Side-chain changes in a minibinder against an Rrf2 family regulator

The target is an Rrf2 family transcriptional regulator from Bacteria candidate phyla, possibly a single domain of it, with the sequence: MRISAKGEYAIKAMLDLALSDSEGLRPIQEIASRQDIPQRYLEQVLLQLKRSGFLVSRRGSSGGYRLSRPPDQITVGSVLRAVEGSLAGIEPPRRTGRGRPGDQAGDLSELWQEVAEAVSSVVDRTTLADLKRRAAERQGARRPMYHI

The starting design is a minibinder of 67 residues: PSEEMEEYEEFFDDFERNFRAEIGDEDADGDDIEDWDDATMERYLNEFFEAFEEFEEERERRKRAAQ

Modelled complex:
Amino acid sequence: MRISAKGEYAIKAMLDLALSDSEGLRPIQEIASRQDIPQRYLEQVLLQLKRSGFLVSRRGSSGGYRLSRPPDQITVGSVLRAVEGSLAGIEPPRRTGRGRPGDQAGDLSELWQEVAEAVSSVVDRTTLADLKRRAAERQGARRPMYHI
Amino acid sequence: PSEEMEEYEEFFDDFERNFRAEIGDEDADGDDIEDWDDATMERYLNEFFEAFEEFEEERERRKRAAQ
Repeated sequence: MRISAKGEYAIKAMLDLALSDSEGLRPIQEIASRQDIPQRYLEQVLLQLKRSGFLVSRRGSSGGYRLSRPPDQITVGSVLRAVEGSLAGIEPPRRTGRGRPGDQAGDLSELWQEVAEAVSSVVDRTTLADLKRRAAERQGARRPMYHI
Repeated sequence: PSEEMEEYEEFFDDFERNFRAEIGDEDADGDDIEDWDDATMERYLNEFFEAFEEFEEERERRKRAAQ
């Protein structure tokens, strides 16, 4: 199972914006530098995310992006669907043993459907706020020290 | 900029120029892509991401071959 580079960069960009929710608009250059994403590729990802309703932006040298709504209202699954159409990173073998209907030994489609549903369940209940919280926990006792 | 950054910039410039030529938007005025209709913008983004993936795969092949 794989998440595409586009999907991963979209989530990284969205999380970067969620982490900066107290600072207003974020310039593309800062996001690209922090996430190690080619800036002009990131521009296209952000444009797609804006078209999907996740971002607002302003042009110009003092411009940038911010989330259009709070991080706890944005699921990882919704972002991935917006940039990939479906959760295409989960593709069961479509032709495995499908010679005839009812071939029990050769048809594993129910198993692969269960796997796909399990992955969808995880990403659909994981919000950007959840990822933000996990990032803070990785920093440990950040309160007395700064690690970001 | 590094040589890698120049290769990326060339890809981005070539892709945008070629796409604009295909849709007849060859003006150097630099119309924002946000001013395109939805179908054109959707096609642009879909083609961009496909082209970039091929570009990266080819770059990776060249790096392996240049050992």

The site is a mostly helical surface of the target, comprising K6, R40, Y41, Q44, V45, L47, Q48 and R51, with P38 and R59 in nearby loops. The binder's first helix meets R40 and Y41, an acidic loop faces R59, and its second helix lays hydrophobic side chains across the middle. All structures and outcomes here are computed, and none comes from an experiment. Each mutant is made from, and compared with, the best design so far, called the working design.

The first mutation, F12M, replaces a ring in the binder's first helix that rests on target R40 and Y41. It is predicted to reduce affinity. Methionine reaches the same residues, and binder E16 gains a salt bridge to R40, so a flexible chain probably fills this space less well than a flat ring. The starting design is retained.

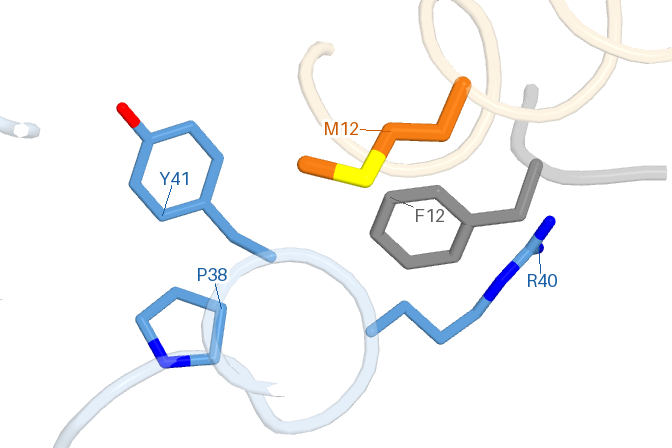
F12M beside target P38, R40 and Y41, with the old side chain in gray, the new one in orange and target residues in blue. Only one of the repeated predictions is pictured each time, with dashes for its possible hydrogen bonds; some don't hold up in repeat predictions, and the text doesn't count them.

F52W enlarges a residue of the second helix that lies against target Y41. For predicted binding, the change is beneficial. Tryptophan keeps that partner, and its broader ring plausibly covers more of the tyrosine, although binder D38 loses its salt bridge to target R51. This mutant becomes the working design.

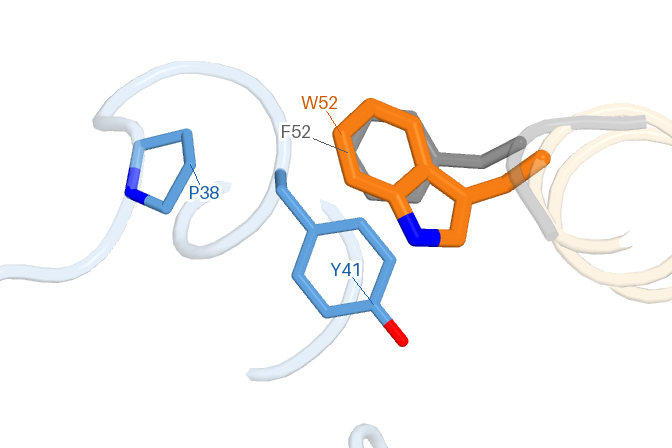
F52W with target P38 and Y41.

The next mutant combines E34F and F48I. Binder E34, in the loop, lies against target L47 and R59 and pairs with the latter's charge, while F48, in the second helix, contacts Y41 and Q44. The predicted effect is a reduction in binding. F34 keeps the packing without the salt bridge, I48 no longer reaches Y41, and binder M41 leaves target L47. Either mutation could be responsible, and neither is kept.

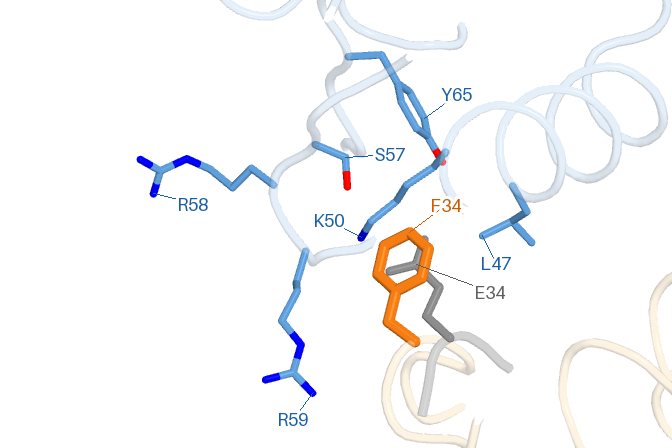
E34F among target L47, K50, R59 and Y65.

D35S and F48M together alter a loop aspartate paired with target R59 and the same ring on Y41 and Q44. Modelled affinity slips. S35 has no stable partner, binder E34 also loses its salt bridge to R59, and M48 touches only Q44. Both replacements of F48 give up Y41, which suggests that the ring matters, though neither was made alone.

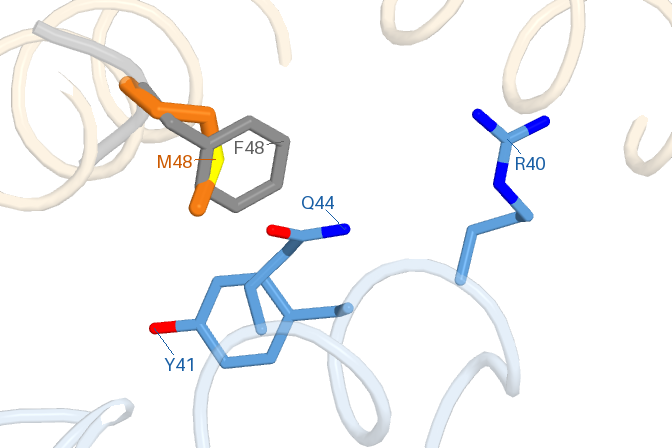
F48M with target R40, Y41 and Q44.

W52H changes the tryptophan on target Y41, and is accompanied by R61A, further along the second helix at a position with no lasting target contact. The pair is predicted to weaken binding. Histidine still meets Y41, but binder M41 loses target L47. A smaller, more polar ring is the likelier cause, consistent with the gain from tryptophan, although a contribution from R61A cannot be excluded.

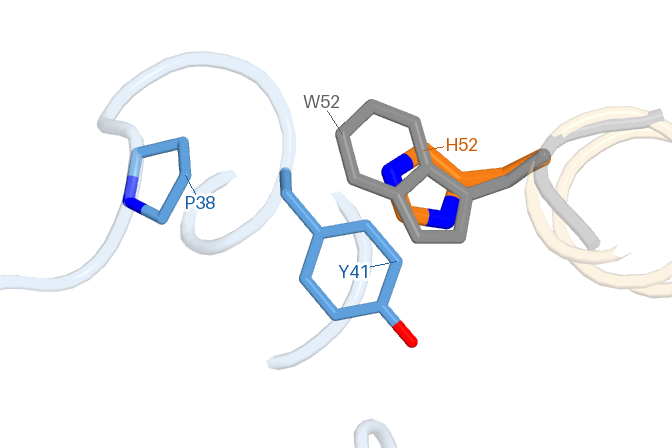
W52H with target P38 and Y41.

E9L replaces a first-helix glutamate that forms a salt bridge with target R40. In the prediction this is detrimental. Leucine finds no consistent contact, and the return of the bridge from binder D38 to target R51 does not compensate. The charge pairing with R40 appears to be worth keeping.

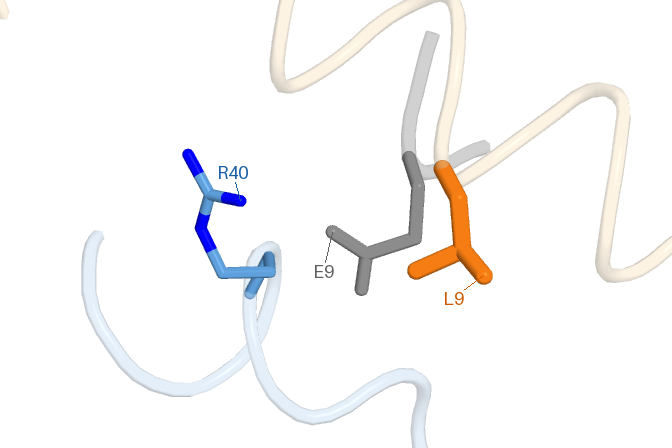
E9L next to target R40.

E34Q removes the charge from the loop glutamate that lies on target L47 and R59 and bridges to R59. The computed effect on binding is neutral. Glutamine, of nearly the same shape, keeps the packing without the salt bridge, perhaps because binder D32 and D35 supply charge nearby. Lost charge at position 34 therefore seems a poor explanation for the earlier E34F and F48I result. The working design keeps E34.

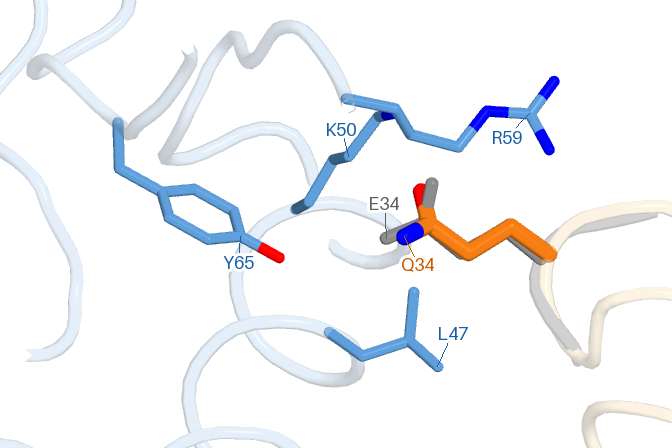
E34Q among target L47, K50, R59 and Y65.

Y8V and D13E both fall in the first helix, where Y8 rests on target P38 and D13 pairs with R40. Predicted affinity is preserved. V8 contacts R40 instead, E13 has no regular partner, and binder F12 loses target Y41, while binder Y44 gains a hydrogen bond to target Q44. The original contacts may be dispensable, or the gains may offset the losses. Neither mutation is carried forward.

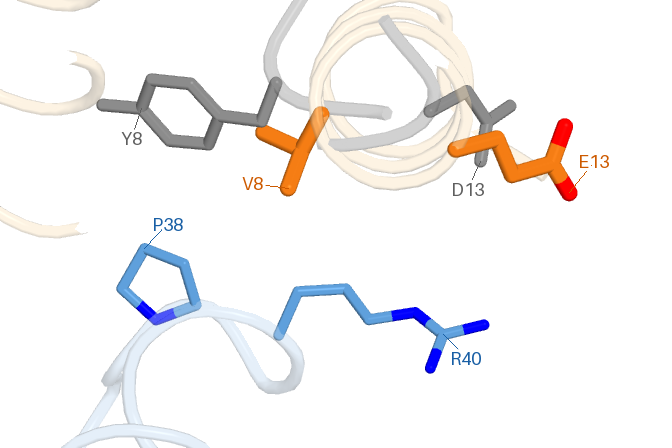
Y8V and D13E with target P38 and R40.

The following mutant pairs Y8F, at the ring on target P38, with D32Y, at a loop aspartate bridged to R59. It is expected to leave affinity about the same. F8 stays on P38, and Y32 lies against R59 in place of the charge pair. Neither the hydroxyl at position 8 nor the acid at 32 seems essential, and the working design is unchanged.

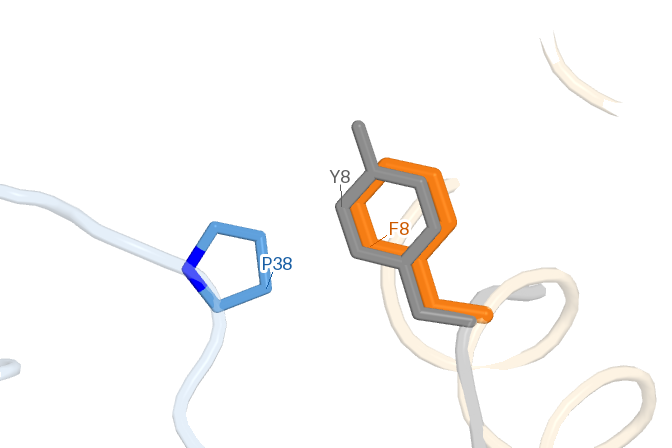
Y8F against target P38.

D35E lengthens another loop acid that pairs with target R59. For modelled binding it is neutral. E35 keeps the salt bridge while binder E34 loses its own, as though the neighbouring acids can stand in for one another around this arginine. D35 is retained.

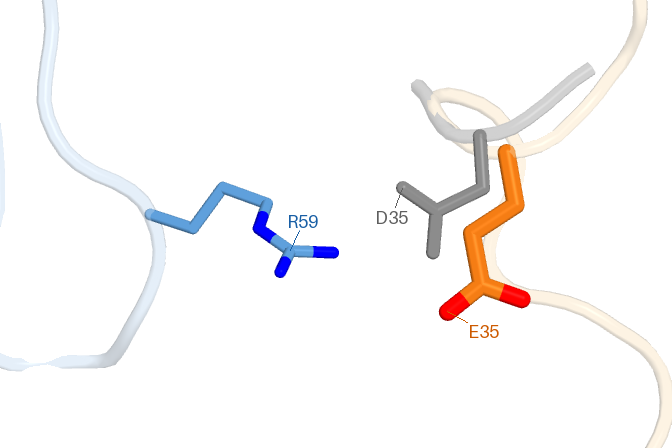
D35E with target R59.

I33L and L45G change a loop residue that only grazes target L47 and a second-helix leucine seated on Q44 and Q48. The result is a reduction in predicted binding. L33 makes no stable contact, and G45 hardly meets Q44. Elsewhere, binder F12 loses target Y41, M41 loses L47, and D38 loses a backbone hydrogen bond to R51, although E42 now leans on R51. Glycine probably leaves a gap and loosens the helix, but I33L may share the blame.

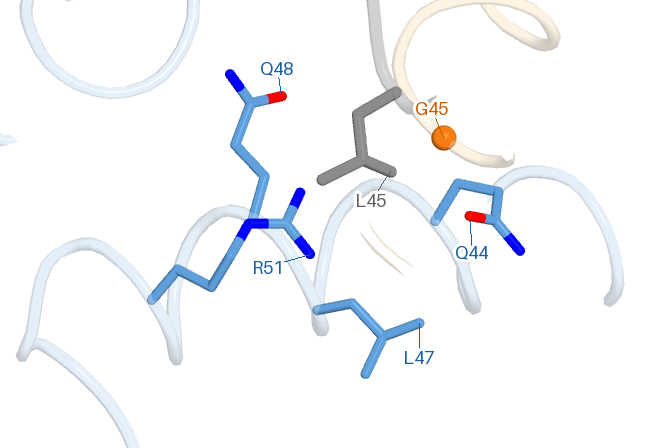
L45G facing target Q44, L47, Q48 and R51.

L45V changes that leucine on target Q44 and Q48 by itself. Predicted affinity falls sharply. Valine loses Q48 and only brushes Q44, with no contact changes elsewhere. Like glycine, it is shorter than leucine and less suited to a helix, so the position seems to need leucine's reach. The contacts do not explain why the loss is so large for valine in particular. L45 stays.

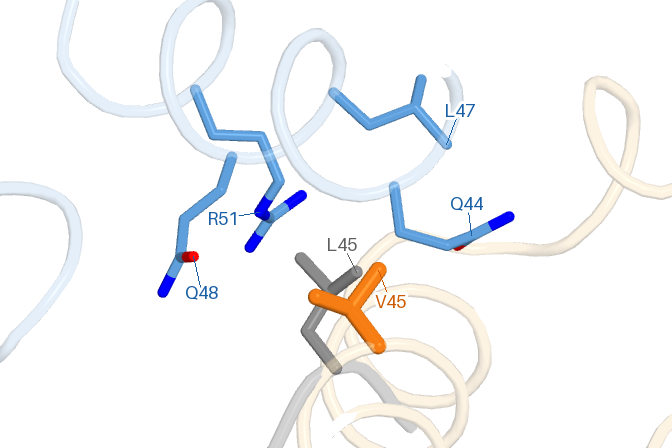
L45V facing target Q44, L47, Q48 and R51.

F12Y adds a hydroxyl to the ring on target R40 and Y41, while D32E lengthens a loop acid paired with R59. Together they are predicted to enhance affinity. Y12 rests on R40 alone, E32 makes only a glancing contact with R59, and binder D13 loses its bridge to R40, while binder Y44 gains a hydrogen bond to target Q44. That bond also appeared in a neutral mutant, so the contacts offer no clear explanation, and this comparison cannot divide the credit. Both mutations join F52W in the working design.

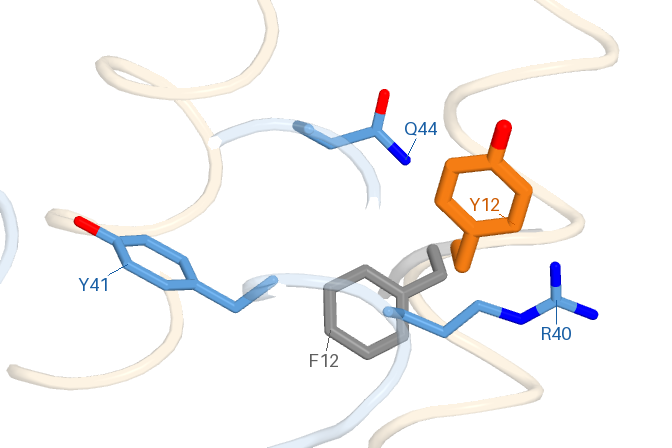
F12Y with target R40, Y41 and Q44.

D38E extends a second-helix aspartate that, in the new working design, pairs with target R51. As far as predicted binding goes, it is neutral. Glutamate keeps the salt bridge, though binder E34 stops packing against target R59. The long arginine can presumably accommodate either acid, and D38 remains.

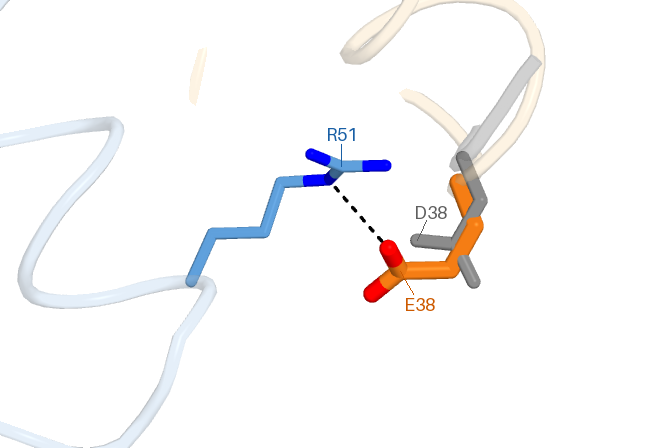
D38E with target R51.

I33V shortens the loop residue at the fringe of target L47. Its computed effect is neutral. Valine touches L47 just as lightly, and binder E34 again loses its packing on R59. So marginal a contact probably contributes little, and the mutation is not adopted.

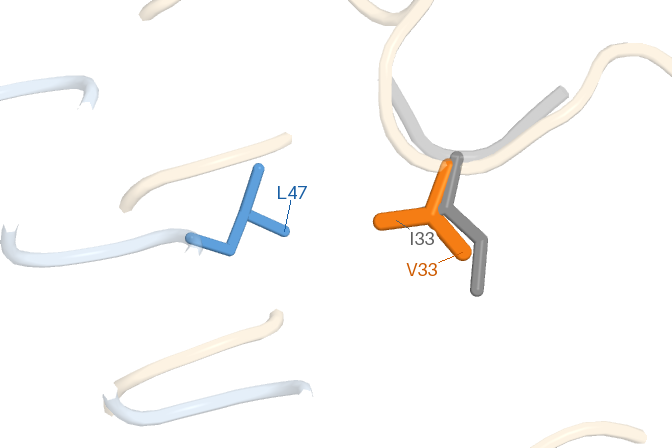
I33V near target L47.

Y12F removes the hydroxyl from the ring on target R40 while leaving E32 in place. Modelled affinity declines. Phenylalanine regains Y41, binder D13 and E16 form salt bridges with R40, and L45 reaches target L47, yet these additions do not make for a better design. The comparison isolates tyrosine as the preferred residue at 12 in this background. Its polar tip may suit the surroundings of R40, but no specific hydrogen bond accounts for this. Y12 is kept.

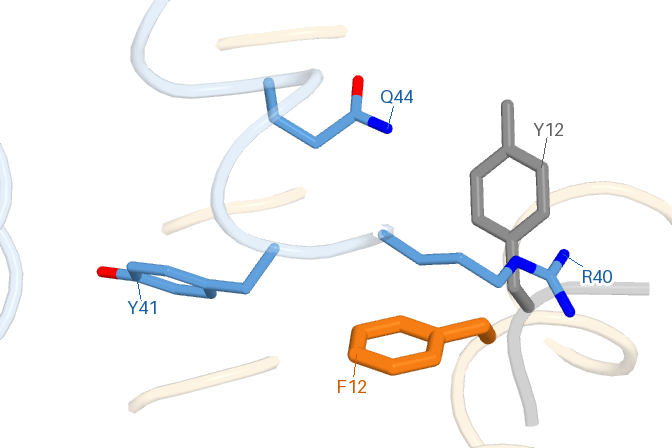
Y12F with target R40, Y41 and Q44.

I33V, at the light contact with target L47, is next combined with W36F, at a loop position with no persistent target contact. The pair is predicted to preserve affinity. V33 still skims L47 and F36 likewise has no steady partner, suggesting that these positions tolerate modest trimming. Neither mutation is taken up.

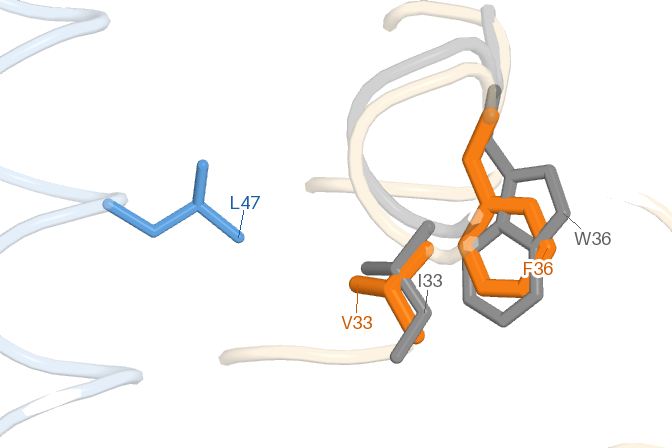
I33V and W36F, with target L47.

The best design overall carries F12Y, D32E and F52W. It is predicted to bind far better than the starting design, with a confidently modelled interface, and its sequence is: PSEEMEEYEEFYDDFERNFRAEIGDEDADGDEIEDWDDATMERYLNEFFEAWEEFEEERERRKRAAQ

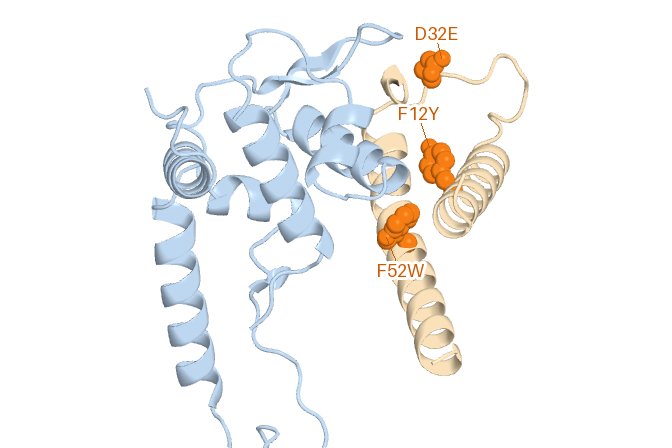
The final complex, with the target in pale blue, the binder in pale orange and the side chains that differ from the start as orange spheres.

The predictions favor a binder that surrounds target Y41 and Q44 with large hydrophobic side chains. Leucine at binder position 45, spanning Q44 and Q48, has the strongest support, and tryptophan is preferred at 52, where it covers Y41 and P38. Phenylalanine at 48 also appears useful, on the evidence of double mutants. In the final model, F49 contacts target K6, Y41, Q44 and V45, M41 lies on L47 and R51, and Y44 hydrogen-bonds to Q44, but these binder positions were never varied.

Around this core, the predictions favor an acid at binder position 9 and a tyrosine at 12, both directed at target R40. The acids facing R59 and R51 are more forgiving: either length serves at 35 and 38, and the charge at 34 can be spared. The changes to avoid are shortening L45, replacing E9 with a hydrophobic residue, giving up the ring at 12 and, less certainly, shrinking the aromatics at 48 and 52. Additional salt bridges are not in themselves a sign of stronger predicted binding.